# Designing a minibinder against a TusA-related sulfurtransferase

The target was a TusA-related sulfurtransferase from Vibrionaceae. Its binding site was a mostly helical surface, with a hydrophobic patch bordered by charged side chains.

Target sequence: MEIQSLDLRTERCPMALLLAKRTCATLAKDEQIDIVVTDSGALRDIPRYLVNKGFRVTQRTVQDATVLTITKI

Starting minibinder, 75 residues: SLREKYEKAKKIMKAAGVSEEAFSSAVVKLAEKYDDDAEIENLLIKFAEKFAKTHSGDQDEETVHSALDDFLAEN

Folding the sequences together gives this model.
Amino acid sequence: MEIQSLDLRTERCPMALLLAKRTCATLAKDEQIDIVVTDSGALRDIPRYLVNKGFRVTQRTVQDATVLTITKI
Amino acid sequence: SLREKYEKAKKIMKAAGVSEEAFSSAVVKLAEKYDDDAEIENLLIKFAEKFAKTHSGDQDEETVHSALDDFLAEN
């Protein structure tokens, strides 16, 4: 099973949210993507949006960044 | 592209007296409401152009959000 990755460490909201939203819309059922963010606005807005759209969201800290693991269910 | 339209709208809004933070929060509201990238791109540009025609001086976030709500109600 292949895990996709989207690196948004250089992005801030709202652009970070728009990019995450576009990418997650392409996920098929059970597919996952890791989204890497550092911006505090992105950490607030991206999980909030995706949970409201029915995705499973978990997160972990890696060095100075947060990895959001998004699953289409 | 979405980035090109966002940057254009941001430039228009900045010239109309809107801070980057106030515009950013308005764009987040738009992104949460609409799914289609093409629709978001068009609305960003149309809103920015209309706002700049009807507002001058320094604009606070509340004014921008109220104007966005009015704009979206028209469409």

On the target, Pro14, Met15, Leu17 and Leu18 formed the patch, with Tyr49 and the basic Lys21, Arg22, Arg48 and Lys53 nearby. The starting binder covered the patch with Leu2, Tyr6, Val27, Val28, Ala31 and Ile40, while its Arg3, Glu32 and Asp35 formed salt bridges around it.

All structures and outcomes were computed rather than measured, so every binding effect is a prediction. Each variant was made from, and compared with, the best design so far, called the incumbent.

## 1. Glu32→Phe

Put simply, Glu32→Phe was predicted to make the binder stick to the target more tightly. In the binder's second helix, Glu32 had formed a salt bridge with target Arg48 and rested against Tyr49. Phenylalanine gave up the charge pair but packed against target Leu17, Arg48 and Tyr49, and binder Ala31 also reached Leu17. The ring probably extended the hydrophobic interface. This variant became the incumbent.

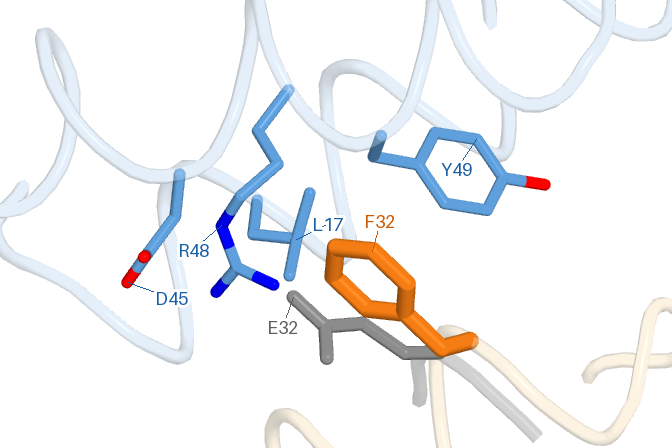
Glu32→Phe, with the old side chain in gray, the new one in orange, and target Leu17, Asp45, Arg48 and Tyr49 in blue. The close-ups each come from a single predicted structure, whose polar contacts are dashed; the discussion ignores those that don't recur across predictions.

## 2. Leu2→Trp

With Leu2→Trp in place, the modelled binder engaged the target less well than the incumbent did. Leu2, in the binder's N-terminal loop, had lain against target Met15 and Leu18. Tryptophan kept only Leu18, and contacts around target Lys21 were rearranged. The bulky indole may have fitted this surface less closely, and leucine was retained.

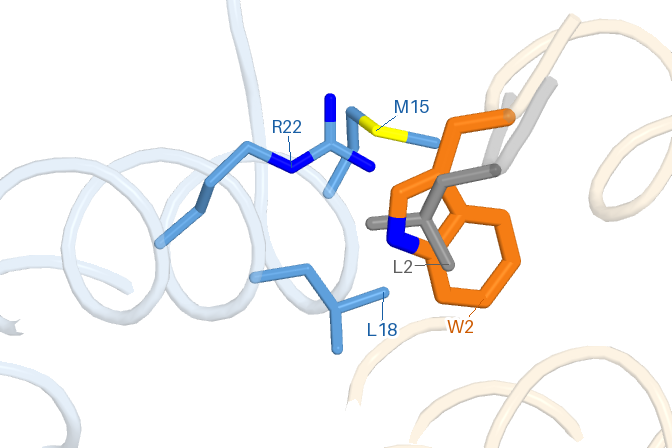
Leu2→Trp beside target Met15, Leu18 and Arg22.

## 3. Phe32→Tyr

According to the prediction, the Phe32→Tyr variant bound about as well as the incumbent. Tyrosine stayed against target Tyr49 but left Leu17 and Arg48, instead touching Asn52 and making a backbone hydrogen bond with Lys53. The new contacts may have offset those lost, suggesting that either aromatic ring could serve. Phe32 stayed.

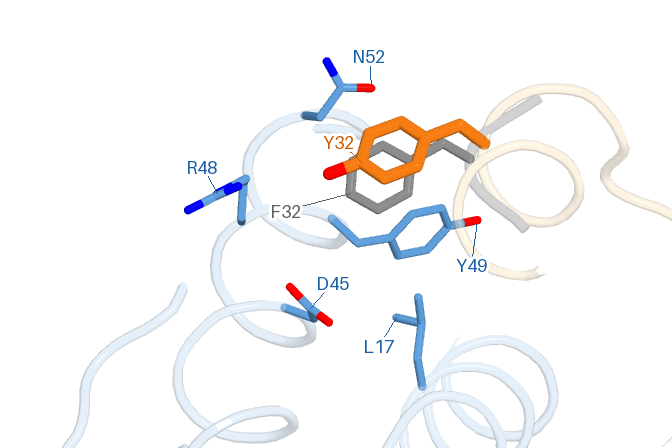
Phe32→Tyr with target Leu17, Asp45, Arg48, Tyr49 and Asn52.

## 4. Glu4→Ala

The model's output for Glu4→Ala was essentially unaltered binding. Neither side chain at this position in the binder's first helix made lasting contact with the target, which probably explained why removing the charge mattered so little. The mutation was not kept.

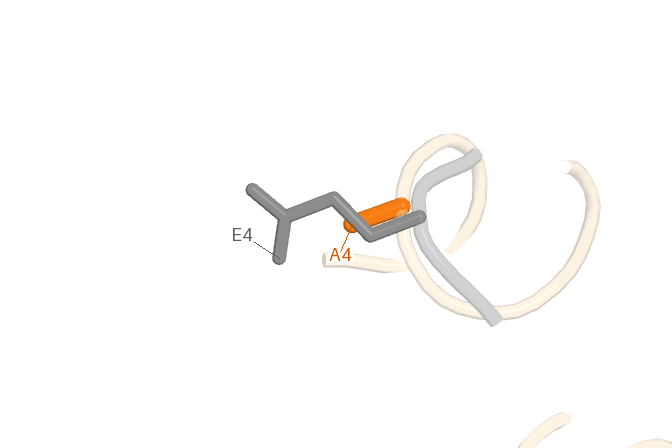
Glu4→Ala, with no target residue near enough to be drawn.

## 5. Tyr34→Val

For predicted binding, Tyr34→Val was beneficial. This residue, in the loop between the binder's second and third helices, made a backbone hydrogen bond to target Lys21 both before and after. The new contact lay elsewhere, between binder Ile40 and that same lysine. The effect may therefore have been indirect, with the smaller side chain letting the loop and third helix settle against the target. The variant became the incumbent, carrying Phe32 and Val34.

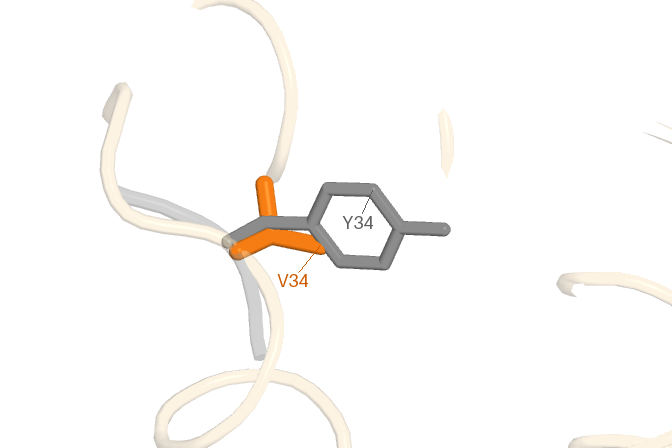
Tyr34→Val, with no target residue within drawing range.

## 6. Lys10→Leu

In short, Lys10→Leu was expected to leave the binder sticking much as before. Neither residue at this first-helix position held a steady contact with the target. Binder Val27 lost touch with target Leu18, at no evident cost. The incumbent stood.

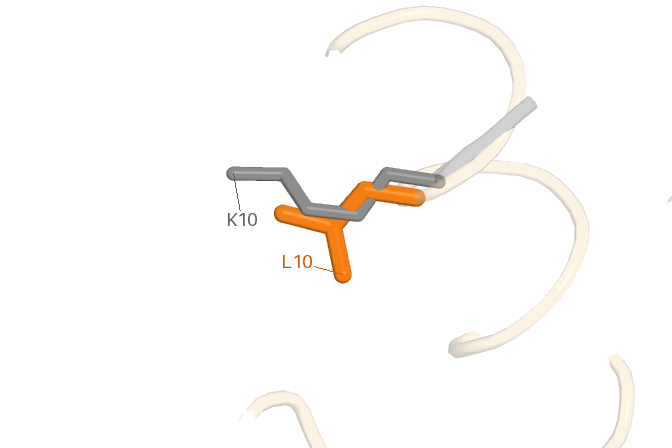
Lys10→Leu, with no target residue close enough to appear.

## 7. Leu2→Lys

With Leu2→Lys in place, predicted engagement of the target was far worse than with the incumbent. Lysine abandoned target Met15 and Leu18 and lay against Arg22, which lost its salt bridge to binder Asp37. The likely cause was lost hydrophobic packing combined with a positive charge beside a basic residue. The mutation was dropped.

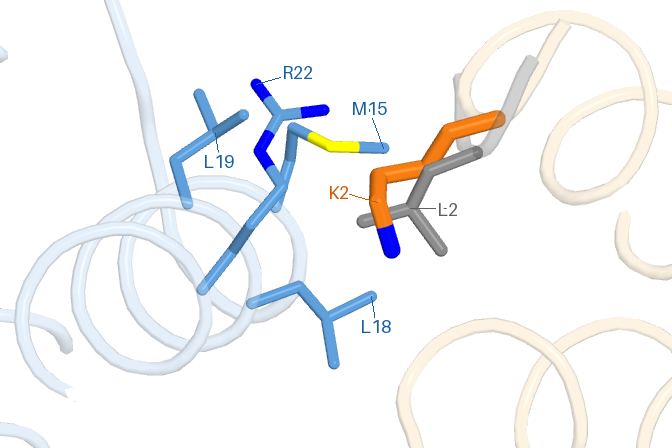
Leu2→Lys near target Met15, Leu18, Leu19 and Arg22.

## 8. Phe32→Leu

The prediction had the Phe32→Leu variant binding far worse than the incumbent. Leucine reached target Tyr49 but not Leu17 or Arg48. Among other shifts, binder Val27 came away from target Leu18, and binder Ile40 from target Lys21. Since tyrosine had been tolerated, the position seemed to need a broad, flat ring, with hydrophobicity alone falling short. Phe32 was retained.

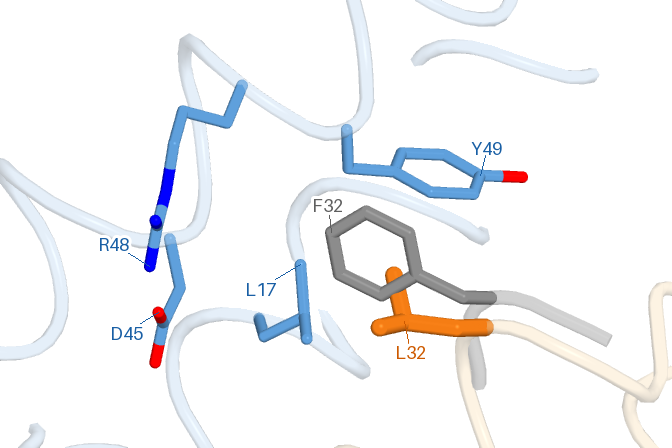
Phe32→Leu with target Leu17, Asp45, Arg48 and Tyr49.

## 9. Glu4→Arg

For Glu4→Arg, the model returned much the same binding. Like glutamate and alanine, arginine found no stable partner on the target. Even a charge reversal apparently mattered little at this position outside the interface, and Glu4 stayed.

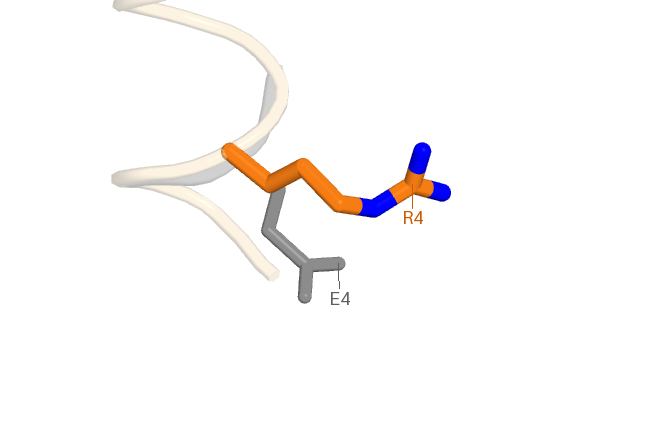
Glu4→Arg, with no target residue near enough to show.

## 10. Asp35→Asn

For computed binding, Asp35→Asn was of little consequence. In the binder's loop, Asp35 had formed salt bridges with target Lys21 and Lys53. Neutral asparagine lost these but preserved the backbone hydrogen bond to Lys21. The charge pairs may have contributed little overall, as is common where water competes for them. The incumbent was unchanged.

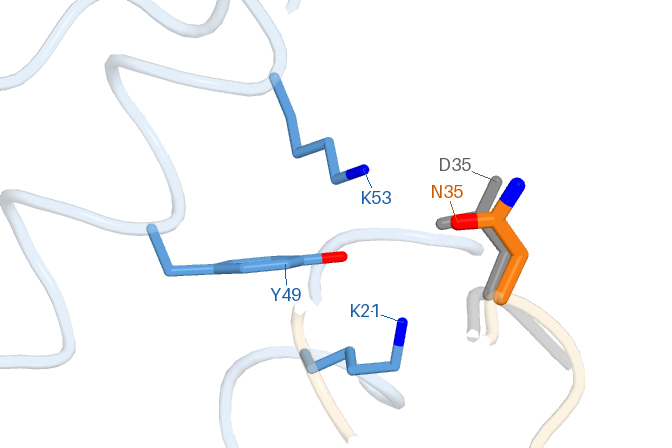
Asp35→Asn beside target Lys21, Tyr49 and Lys53.

## 11. Ser24→Trp

Put simply, Ser24→Trp was predicted to make the binder stick much less tightly. Ser24, in the second helix, had sat against target Pro14. Tryptophan kept that contact, added Cys13 and Gly41, and hydrogen-bonded to Asp45, while binder Ala31 lost target Leu17. The added contacts did not explain the result, though accommodating so large a ring may have disturbed the seating of the helix. Serine was kept.

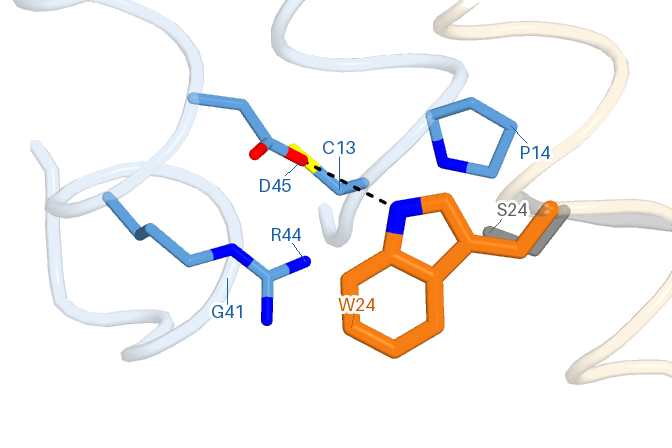
Ser24→Trp among target Cys13, Pro14, Gly41, Arg44 and Asp45.

## 12. Leu2→Arg

With Leu2→Arg in place, the modelled binder engaged the target far less well than the incumbent did. Arginine left target Met15 and Leu18 and brought its positive charge close to Arg22. Binder Arg3 also lost its packing against Met15. As with lysine, uncovering the hydrophobic patch and approaching a like charge probably both hurt. Leu2 remained.

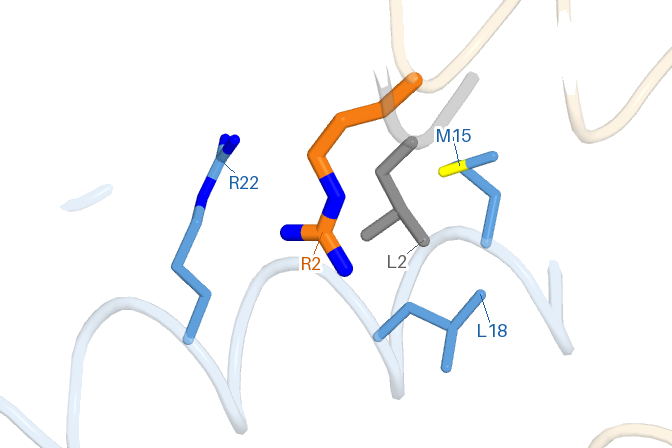
Leu2→Arg next to target Met15, Leu18 and Arg22.

## 13. Phe32→Val

According to the prediction, the Phe32→Val variant bound worse than the incumbent. Where the ring had packed against target Leu17, Arg48 and Tyr49, valine only grazed Tyr49 and Lys53, and binder Ala31 lost target Leu17. This again suggested an aromatic preference, although the contacts did not make clear why valine cost less than leucine. The variant was discarded.

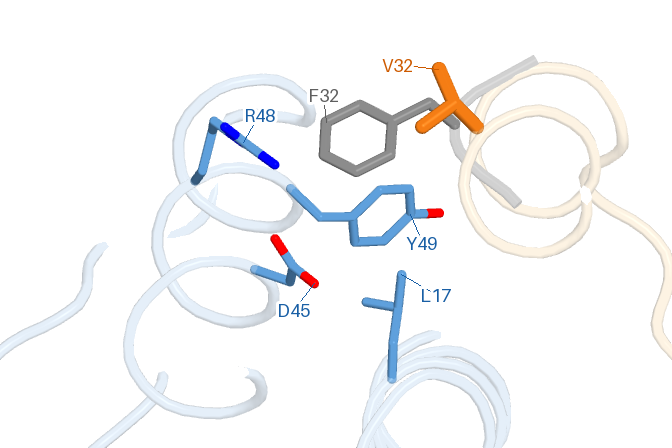
Phe32→Val with target Leu17, Asp45, Arg48 and Tyr49.

## 14. Ala31→Gln

The model's output for Ala31→Gln was severely impaired binding. Ala31, in the second helix, had touched target Leu17 and made a backbone hydrogen bond to Lys21. Glutamine kept these, added packing against Leu18 and Lys21, and hydrogen-bonded to the backbone of Pro14 and Leu18.

Some contacts appeared elsewhere, but binder Leu2, Val27 and Ile40 parted from target Met15, Leu18 and Lys21, respectively. A longer, polar side chain wedged into the hydrophobic patch plausibly disrupted the packing around it. Alanine stayed.

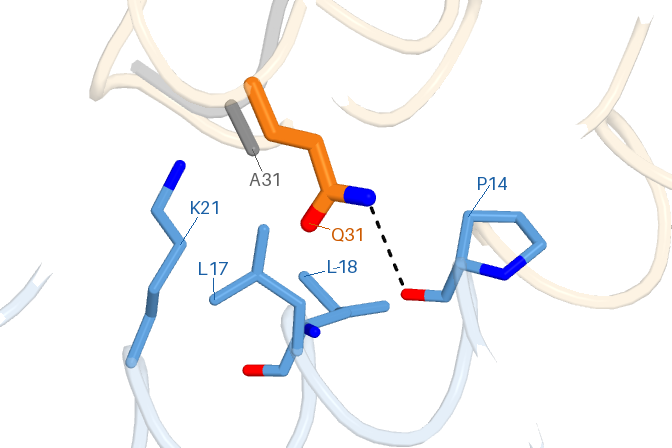
Ala31→Gln amid target Pro14, Leu17, Leu18 and Lys21.

## 15. Asp37→Asn

For predicted binding, Asp37→Asn was harmful. In the binder's third helix, Asp37 had both leaned on target Arg22 and formed a salt bridge with it. Asparagine, similar in size but neutral, kept only the packing. The lost charge pair may have contributed, though this variant alone could not show that a charge was required. Asp37 was retained.

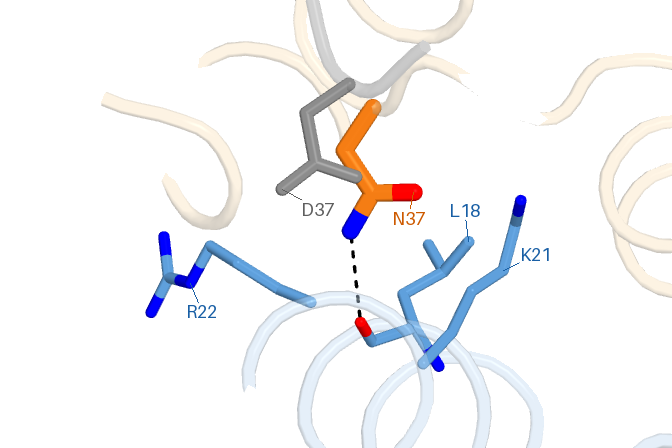
Asp37→Asn near target Leu18, Lys21 and Arg22.

## 16. Asp37→Gln

In short, Asp37→Gln was predicted to leave the binder sticking about as tightly as before. Glutamine also lost the salt bridge while staying against target Arg22, so charge alone could not account for the asparagine result. Its extra length may have compensated, but the contacts did not distinguish the two amides. The incumbent stood.

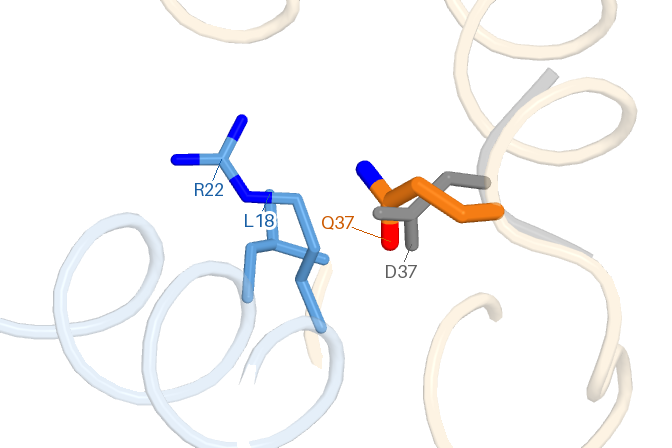
Asp37→Gln near target Leu18 and Arg22.

## 17. Ser24→Ile

With Ser24→Ile in place, computed engagement of the target was worse than with the incumbent. Both residues lay against target Pro14, so the contacts offered no explanation. Together with the tryptophan result, this suggested that a small or polar side chain suited the position better than a bulky hydrophobic one. The mutation was not kept.

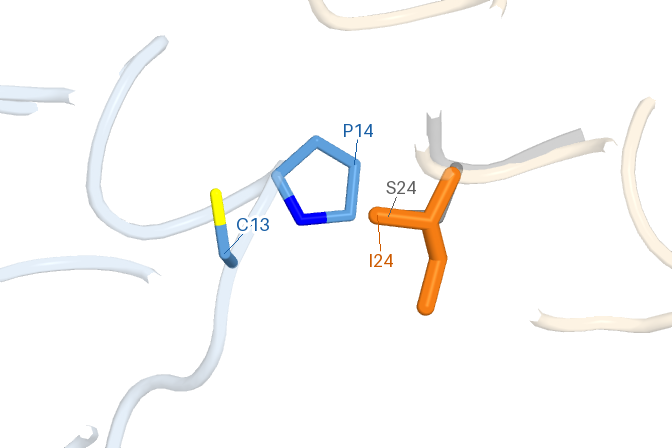
Ser24→Ile beside target Cys13 and Pro14.

## The best design

The best design overall was Glu32→Phe + Tyr34→Val. It was predicted to bind far better than the starting design, and its interface was modelled with confidence.

Final sequence: SLREKYEKAKKIMKAAGVSEEAFSSAVVKLAFKVDDDAEIENLLIKFAEKFAKTHSGDQDEETVHSALDDFLAEN

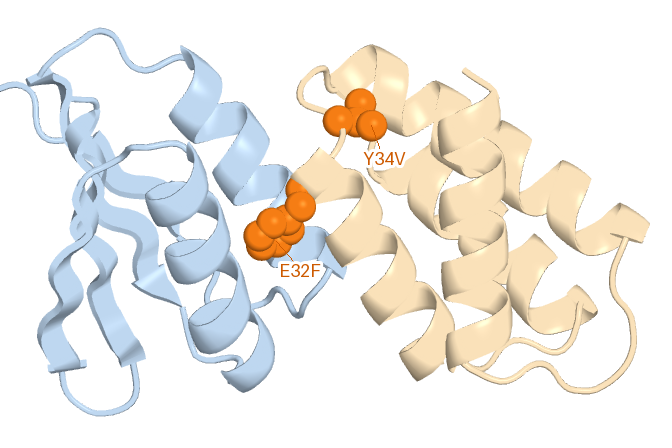
The whole final complex, with the target in pale blue, the binder in pale orange, and the side chains from Glu32→Phe + Tyr34→Val as orange spheres.

## What this target wants from a binder

The predictions favored close hydrophobic coverage of target Pro14, Met15, Leu17 and Leu18. Leucine was the best residue tried at binder position 2, against Met15 and Leu18. Binder Tyr6, Val27, Val28 and Ile40 added to this coverage, and Arg3 paired with target Glu11, although none of these was varied.

At binder position 32, the models preferred an aromatic ring, phenylalanine or tyrosine, against target Tyr49. They favored small residues at positions 24 and 31, serine and alanine respectively, and valine over tyrosine at loop position 34, whose backbone bonded to target Lys21. Salt bridges appeared more negotiable: position 35 accepted aspartate or asparagine, and position 37 aspartate or glutamine. The mutations tried at positions 4 and 10, outside the interface, made little predicted difference.

The predictions argued against tryptophan at binder position 2, and more strongly against a positive charge there, near target Arg22. They also disfavored leucine or valine at 32, asparagine at 37, and the larger side chains tried at 24 and 31, even where these added contacts and hydrogen bonds.